# Designing a Nanobody Against a Bacterial Toxin

The target is a bacterial toxin with this sequence: MPKYILSTEAQNSLKGIQKFSKENFGKNRTKLYLEELRKQLKALAENPSLGVVREDLKVGFYSHFTGSHTIYYRIPPEYIDIIDVLHQSMDPSRHISN

The starting nanobody, numbered sequentially rather than by an antibody scheme, is: QVQLVESGGGLVQAGGSLRLSCAASGITSSPNVMAWYRQDPGKQRALVARILFLGDIDYDDSVKGRFTISRDNAKNTVHLQMNSLKPEDTAVYYCNAIVGLSGREYWGQGTQVTVSS

Modelled complex:
Amino acid sequence: MPKYILSTEAQNSLKGIQKFSKENFGKNRTKLYLEELRKQLKALAENPSLGVVREDLKVGFYSHFTGSHTIYYRIPPEYIDIIDVLHQSMDPSRHISN
Amino acid sequence: QVQLVESGGGLVQAGGSLRLSCAASGITSSPNVMAWYRQDPGKQRALVARILFLGDIDYDDSVKGRFTISRDNAKNTVHLQMNSLKPEDTAVYYCNAIVGLSGREYWGQGTQVTVSS
Repeated sequence: MPKYILSTEAQNSLKGIQKFSKENFGKNRTKLYLEELRKQLKALAENPSLGVVREDLKVGFYSHFTGSHTIYYRIPPEYIDIIDVLHQSMDPSRHISN
Repeated sequence: QVQLVESGGGLVQAGGSLRLSCAASGITSSPNVMAWYRQDPGKQRALVARILFLGDIDYDDSVKGRFTISRDNAKNTVHLQMNSLKPEDTAVYYCNAIVGLSGREYWGQGTQVTVSS
């Protein structure tokens, strides 16, 4: 099993980030940005304590701020579940179930 | 409903190349993991190569530098480029995918790769 698993919502959000970034900043900057997000996801899976508790959203939820986006996740026994990846300007309560 | 369909296997001489392909259908989200396993007669399936949705890759040590795994998330396909093939690479190769947060695992029917000396 991988160290992290992406939800359907997280996959869709990452596709949207790629599309928006490619349309506004071009292919090369988008590649670098997605690589940075991937590195952040791996680092978080290796050390889930990097995030903060977000029980205001749902019991067992955490978030990790990466500057432009925030990663929302849970910590099952053997891996982390990536619930969503949202731009810093978005209201997580609007996009993540309570 | 979820189907994994492999293609590209066959007979090739040592030193040759093959490209395996596998397409996933009947899914509502991209697989978190797509992988190739091999099975020798009388043995358990062994991981050959694995690639995650965002491109993280693991190879078995015996194939590093010779095999390259890649995936196309838009088409839910995974490929294994097998170069510098050896007779010891002869096996049935299985496509594998892990879909959803439940970690549900799916397998293809397998494709025979035979490398003659």

Every structure and every verdict on binding below comes from computation, not from measurement.

## The CDR2 loop and the toxin's helices

The first candidate carries Thr28→Gln + Val33→Trp + Leu54→Glu. In the nanobody's CDR1, Thr28 grazes toxin Thr8 and Val33 rests on toxin Pro2, while Leu54 in CDR2 lies against toxin Leu14 and Arg38. The combination is predicted to impair binding and yields no reliable model of the complex. A charge beside toxin Leu14 or a bulky ring beside Pro2 could be responsible.

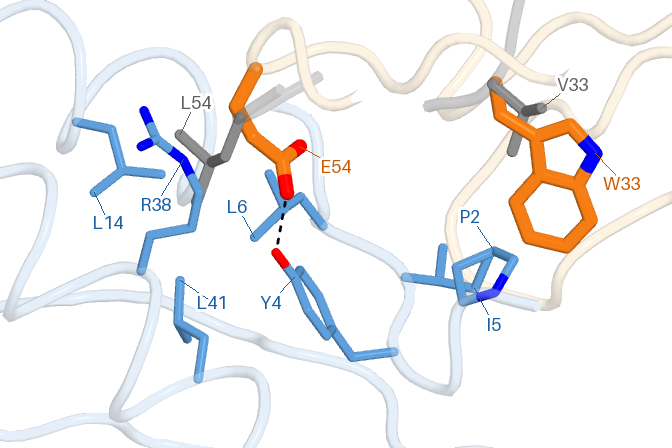
Leu54→Glu and Val33→Trp near toxin Pro2, Leu14 and Arg38, with old side chains gray, new ones orange and toxin residues blue. The close-ups each come from a single predicted structure, whose polar contacts are dashed; the discussion ignores those that don't recur across predictions.

Gly55→Phe, also made in the starting design, replaces a CDR2 residue that only brushes toxin Arg38. It is computed to be unfavorable, and the nanobody's placement becomes uncertain. The loop may lack room for a large ring here.

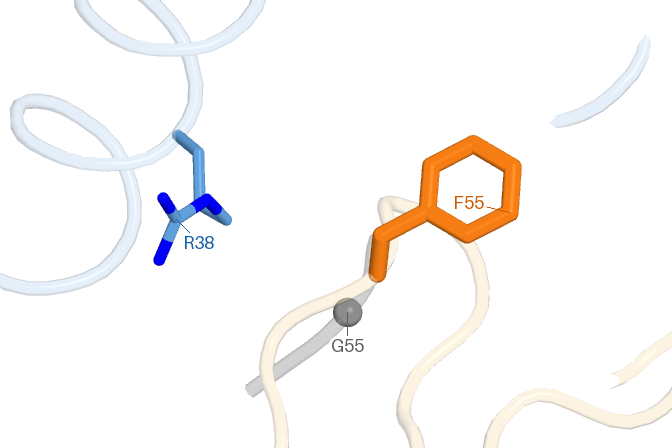
Gly55→Phe beside toxin Arg38.

Leu54→Met alters the side chain lying against Leu14 and Arg38 in the toxin's helices. This replacement is predicted to improve binding. Methionine keeps both contacts and also reaches toxin Leu41, probably because its longer, unbranched chain fits farther into this hydrophobic patch. The candidate becomes the current lead.

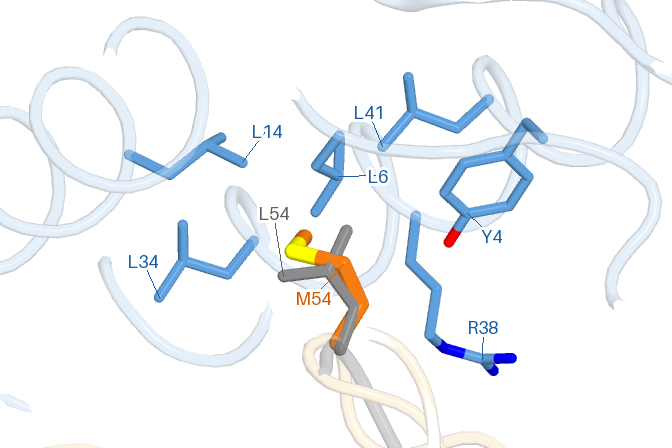
Leu54→Met among toxin Leu14, Leu34, Arg38 and Leu41.

Ser29→Arg + Phe53→Tyr changes a CDR1 serine touching toxin Thr8 and a CDR2 ring seated against toxin Leu6, Gln11 and Lys15. The pair is predicted to be deleterious. Arg29 only skims toxin Thr8 and Gln11, and Tyr53 keeps Leu6 and Gln11 but loses Lys15. Nanobody Ile98 also parts from toxin Met1. Either the long arginine or the added hydroxyl may disturb the fit.

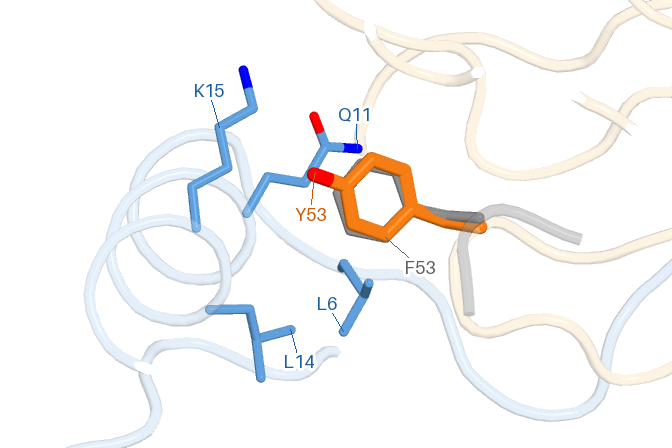
Phe53→Tyr beside toxin Leu6, Gln11, Leu14 and Lys15.

Ser29→Gly + Phe53→Tyr revisits the same serine at toxin Thr8 and the same ring at Leu6, Gln11 and Lys15. It is predicted to be neutral, so the current lead stands. Gly29 has only a faint contact with toxin Gln11, and Tyr53 again loses Lys15. Since both candidates share the tyrosine, the earlier penalty probably involves Arg29.

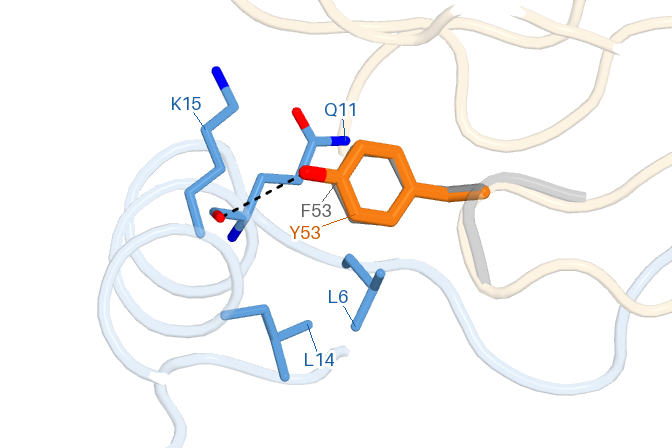
Phe53→Tyr with toxin Leu6, Gln11, Leu14 and Lys15 around it.

## CDR1, CDR3 and the toxin's N-terminal strand

In Val33→Ser + Leu101→Phe, the outgoing valine touches toxin Pro2. The CDR3 leucine meets toxin Ile5, Ser7 and Asp81, and its backbone hydrogen-bonds to Tyr79. Together the replacements are predicted to be beneficial, and both enter the current lead.

Ser33 still touches toxin Pro2. Phe101 lacks the bond to toxin Tyr79 but adds contacts with Leu6, Ile82 and Ile83, while nanobody Ile98 shifts from toxin Met1 to Pro2. The gain could come from the broader ring, the smaller residue at 33, or both.

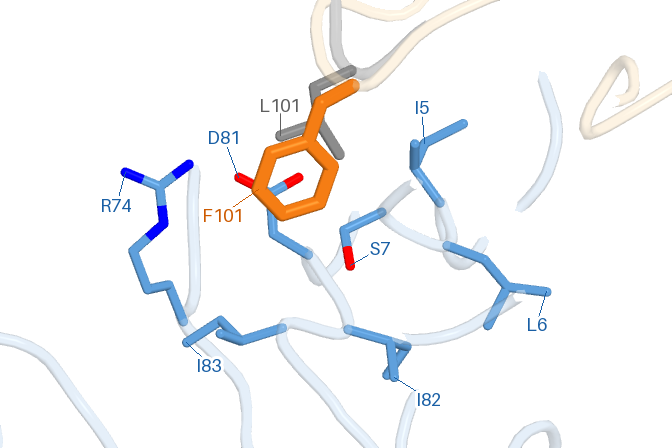
Leu101→Phe near toxin Ile5, Leu6, Ser7, Asp81, Ile82 and Ile83.

Asn32→Leu replaces a CDR1 residue that lies along toxin Ile5 and Leu6 and hydrogen-bonds to the Leu6 backbone. It is predicted to impair binding severely, and no dependable pose emerges. Leucine is similar in size but has no amide, which suggests that the hydrogen bond to the strand is an anchor.

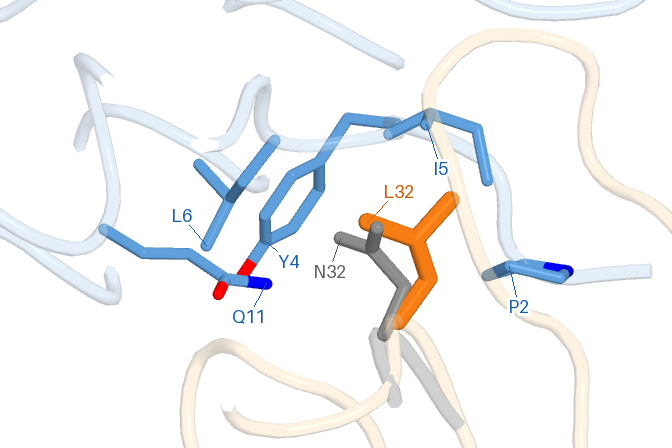
Asn32→Leu, laid onto the earlier design's pose, near toxin Ile5 and Leu6.

Asn32→Leu + Asp56→Trp pairs that change at the strand with one in CDR2, where Asp56 hydrogen-bonds to toxin Tyr4 and forms a salt bridge with Arg38. The result is computed to be strongly unfavorable, with no trustworthy structure. Tryptophan cannot keep the salt bridge, but the loss of Asn32 could account for the outcome alone.

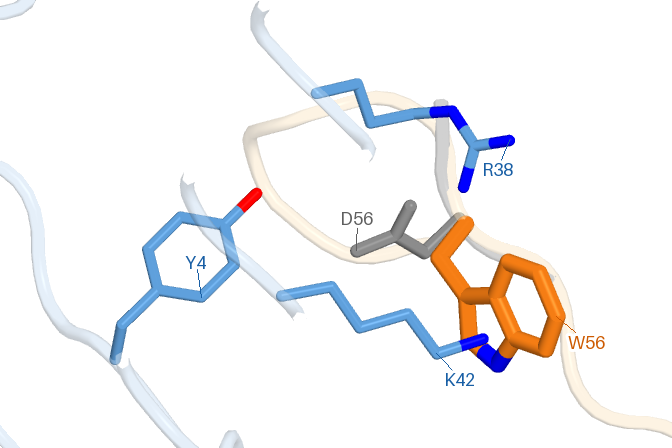
Asp56→Trp, laid onto the earlier design's pose, near toxin Tyr4, Arg38 and Lys42.

Next comes Met54→Leu + Phe101→Gly. The methionine touches toxin Leu14, Arg38 and Leu41, and the ring covers toxin Ile5 to Ser7 and Asp81 to Ile83. This pair is predicted to be highly deleterious. Leu54 falls short of toxin Leu41 and Gly101 makes little contact, although nanobody Asp56 gains a salt bridge to toxin Lys42. Reduced hydrophobic packing is a plausible cause.

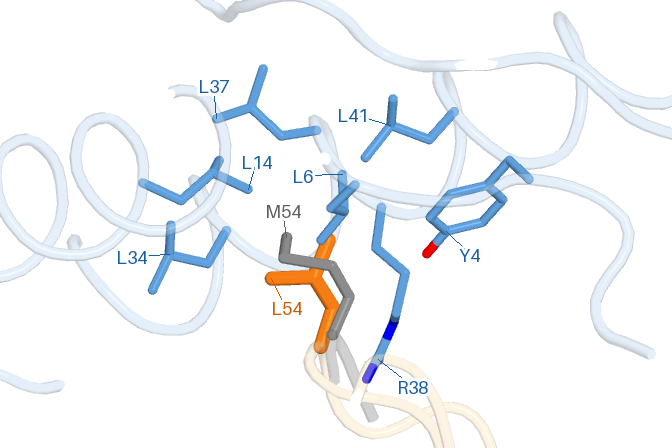
Met54→Leu among toxin Leu14, Leu37, Arg38 and Leu41.

Ser33→His + Gly100→Ser + Ser102→Asn alters the serine on toxin Pro2 and CDR3 residues that lightly touch toxin Ile5 and Tyr79, respectively. The set is predicted to impair binding greatly, and the complex cannot be modelled with confidence. Histidine may crowd toxin Pro2, as tryptophan may have done, though neither is tested alone.

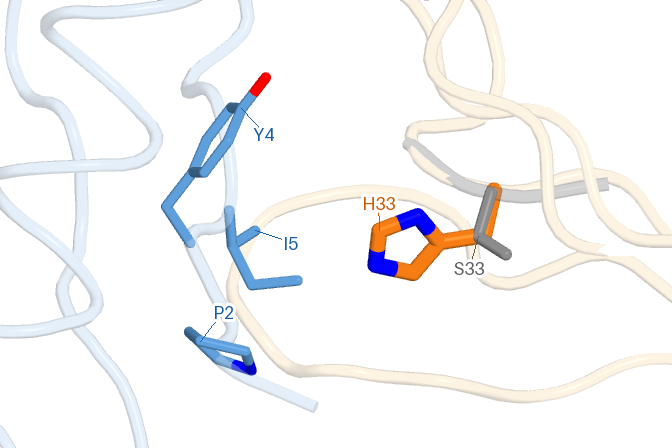
Ser33→His beside toxin Pro2, Tyr4 and Ile5.

Phe101→Gly by itself removes the ring spanning toxin Ile5 to Ser7 and Asp81 to Ile83. The replacement is predicted to be neutral, and the current lead keeps Phe101. Glycine merely grazes that surface, so the ring's broad contact seems to contribute little overall. In hindsight, Ser33 may explain the gain it shared with Phe101, and the penalty for Met54→Leu + Phe101→Gly probably reflects losing methionine, alone or together with the ring.

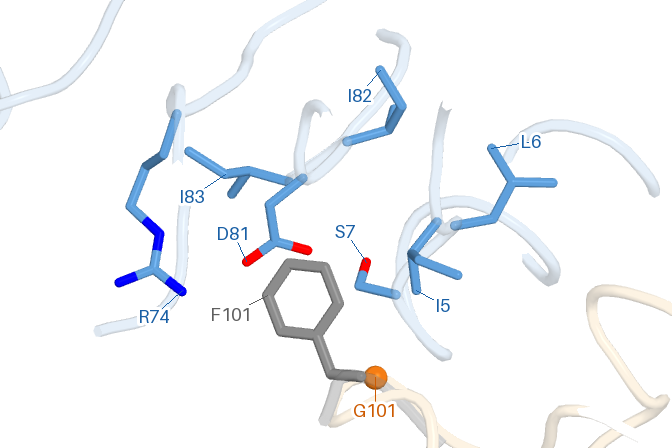
Phe101→Gly near toxin Ile5, Leu6, Ser7 and Asp81.

## The hydrophobic patch and the toxin's N-terminus

Met54→Lys + Ser102→Leu exchanges the methionine against toxin Leu14, Arg38 and Leu41, along with a serine just within reach of toxin Tyr79. It is computed to be very unfavorable, leaving the binding mode unresolved. A likely reason is that lysine brings a positive charge among leucines and next to an arginine, although Leu102 may contribute.

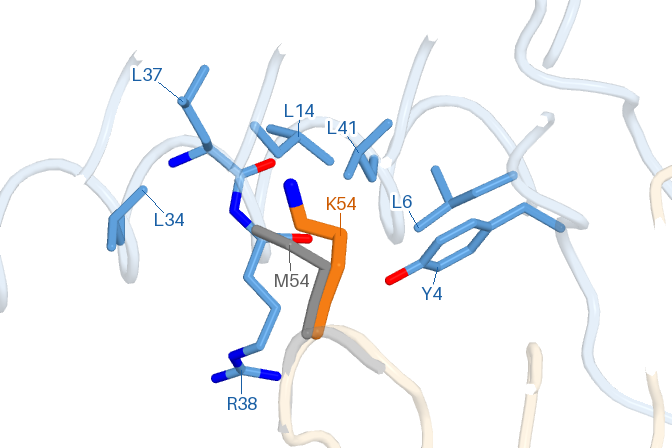
Met54→Lys, laid onto the earlier design's pose, among toxin Leu14, Arg38 and Leu41.

Asn32→Phe + Phe101→Asn swaps the amide bonded to the toxin's Leu6 backbone with the ring over toxin Ile5 to Ser7 and Asp81 to Ile83. The swap is predicted to be strongly deleterious and gives no credible pose. Because position 101 tolerates losing its ring, the missing Asn32 hydrogen bond is the likelier cause.

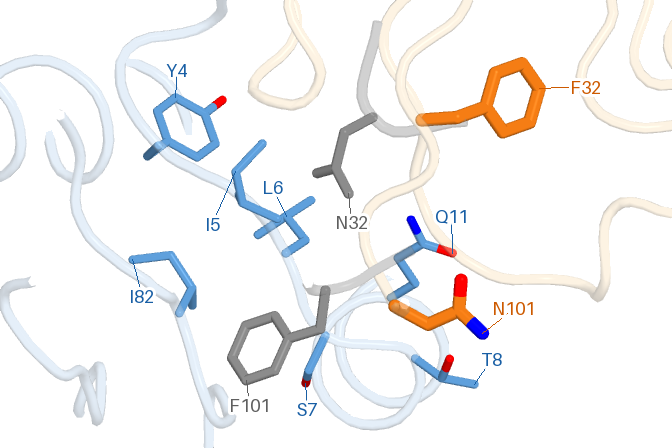
Asn32→Phe and Phe101→Asn, laid onto the earlier design's pose, near toxin Ile5, Leu6 and Ser7.

In Leu52→Tyr + Gly55→Asp + Phe101→Gly, the CDR2 leucine rests against toxin Pro2 and Tyr4, the glycine brushes toxin Arg38, and the ring covers the toxin's strand and Asp81 to Ile83. This candidate is predicted to improve binding and becomes the current lead.

Tyr52 keeps the leucine's contacts and adds a hydrogen bond to the backbone of toxin Lys3, whereas Asp55 and Gly101 hardly engage the target. Elsewhere on the nanobody, Tyr37 now hydrogen-bonds to the backbone of toxin Met1, Arg50 meets toxin Pro2, and Asp58 forms a salt bridge with toxin Lys3. In exchange, Ser30 loses its backbone hydrogen bond to toxin Gln11, Ser33 leaves toxin Pro2, and Met54 leaves toxin Leu41. A closer fit around the toxin's N-terminus may explain the gain, but no replacement can be credited individually.

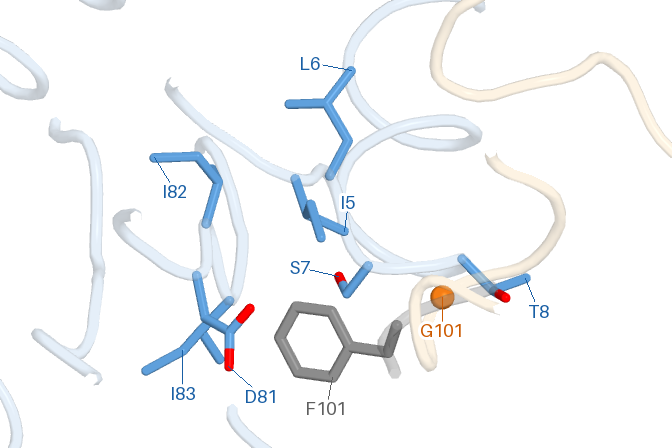
Phe101→Gly near toxin Ile5, Leu6, Ser7 and Thr8.

## Where the toxin's strand meets its first helix

Phe53→Asp + Gly101→Ala replaces the ring now nestled against toxin Leu6, Gln11, Leu14 and Lys15, plus a glycine skimming toxin Ile5 to Thr8. The pair is predicted to impair binding sharply. Asp53 hydrogen-bonds to toxin Gln11 but loses the ring's packing, and Ala101 touches toxin Ser7. Nanobody Asp56 and Ile57 gain polar contacts with toxin Lys42, while Met54 loses toxin Arg38. The new interactions apparently cannot make up for the lost nonpolar contact.

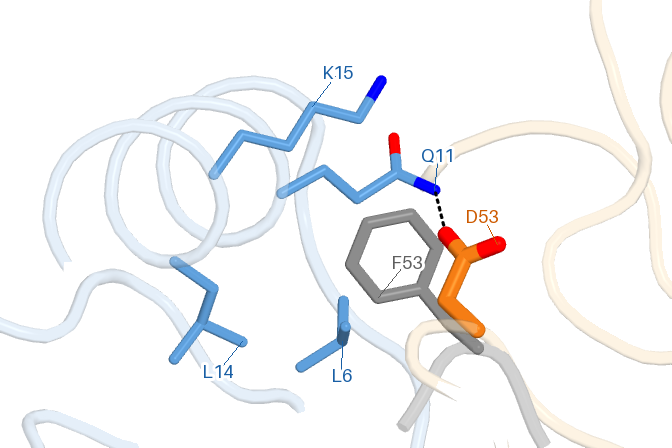
Phe53→Asp beside toxin Leu6, Gln11, Leu14 and Lys15.

Phe53→Met + Gly100→Arg changes the same ring between strand and helix, together with a glycine that scarcely reaches toxin Leu6. The candidate is computed to be highly unfavorable, and its orientation is uncertain. Methionine may be a poor substitute for a flat ring, or arginine may crowd the strand.

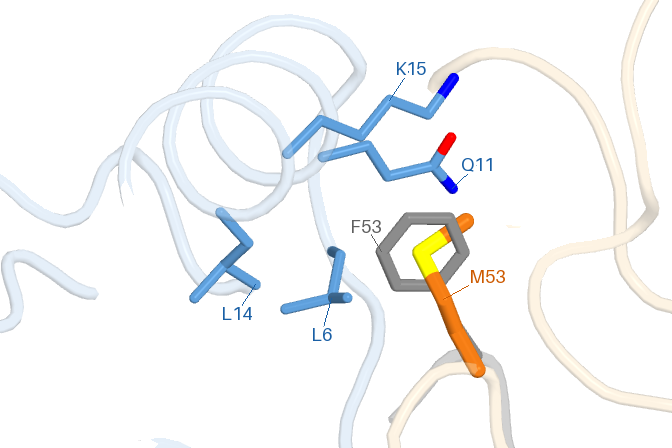
Phe53→Met, laid onto the earlier design's pose, beside toxin Leu6, Gln11, Leu14 and Lys15.

Pro31→Ser + Asn32→Trp + Phe53→Gly alters a CDR1 proline grazing toxin Gln11, the amide bonded to toxin Leu6, and the ring against the first helix. These replacements are predicted to be severely deleterious, with no reliable complex to inspect. Removing both the hydrogen bond and the aromatic packing is the probable cause.

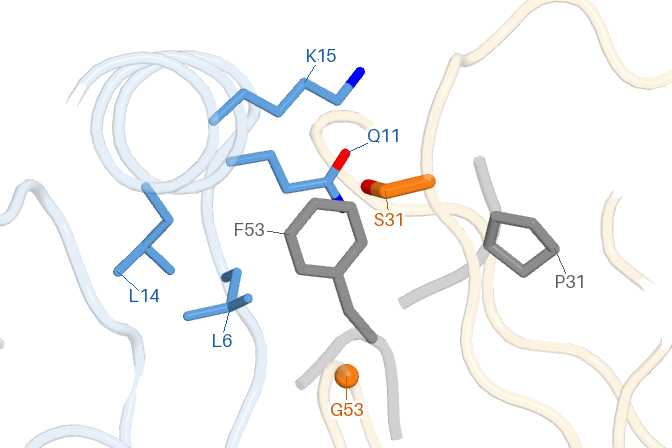
Phe53→Gly and Pro31→Ser, laid onto the earlier design's pose, near toxin Leu6, Gln11, Leu14 and Lys15.

Tyr52→Leu + Phe53→Leu + Asp58→Gly lies wholly in CDR2. Tyr52 contacts toxin Pro2, Tyr4 and the Lys3 backbone, Phe53 spans toxin Leu6 and the first helix, and Asp58 forms salt bridges with toxin Lys3 and Lys42. The set is predicted to impair binding greatly, and no convincing pose results. The loss of the hydroxyl, the rings and the negative charge may each play a part.

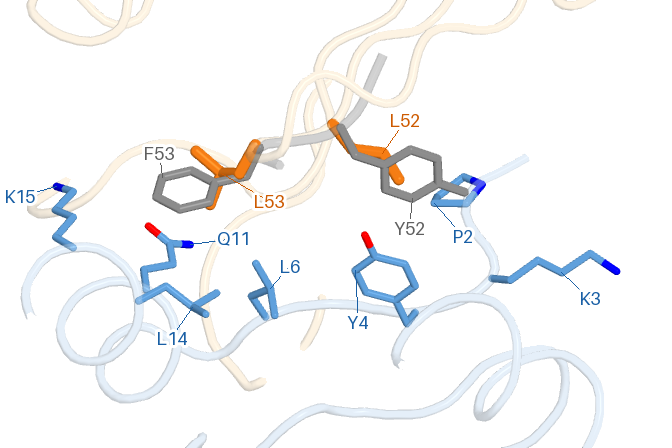
Tyr52→Leu and Phe53→Leu near toxin Pro2, Lys3, Tyr4, Leu6 and Leu14.

## The interface as a whole

The best design overall carries Val33→Ser + Leu52→Tyr + Leu54→Met + Gly55→Asp + Leu101→Gly. It is predicted to bind far better than the starting nanobody, although its modelled interface is only moderately confident.

Its sequence is: QVQLVESGGGLVQAGGSLRLSCAASGITSSPNSMAWYRQDPGKQRALVARIYFMDDIDYDDSVKGRFTISRDNAKNTVHLQMNSLKPEDTAVYYCNAIVGGSGREYWGQGTQVTVSS

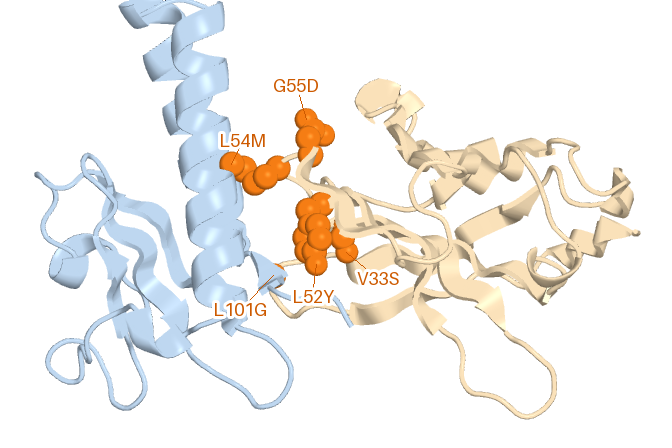
The final complex, with the toxin pale blue, the nanobody pale orange and side chains that differ from the start as orange spheres.

The predictions favor a binder that hydrogen-bonds to the toxin's N-terminal backbone while covering the neighboring helices with hydrophobic side chains. This calls for asparagine at 32 to bond with toxin Leu6, an aromatic ring at 53 against toxin Leu6 and Gln11, and methionine at 54, which finishes against toxin Leu14, Leu34 and Arg38.

Around that core, the favored design uses Tyr52 and framework Tyr37 to bond with the toxin backbone at Lys3 and Met1, with Arg50 and Ile98 against toxin Pro2. Its Asp56 hydrogen-bonds to toxin Tyr4, and its Asp58 pairs with toxin Lys3 and Lys42, though none of these contacts is tested in isolation. Position 101 can do without a large side chain when Met54 is present.

The predictions most directly disfavor a hydrophobic replacement for Asn32 and a bulky ring at 55. Combined replacements also argue, less certainly, against a nonaromatic residue at 53, a charge of either sign at 54, a large side chain at 33 and arginine at 29.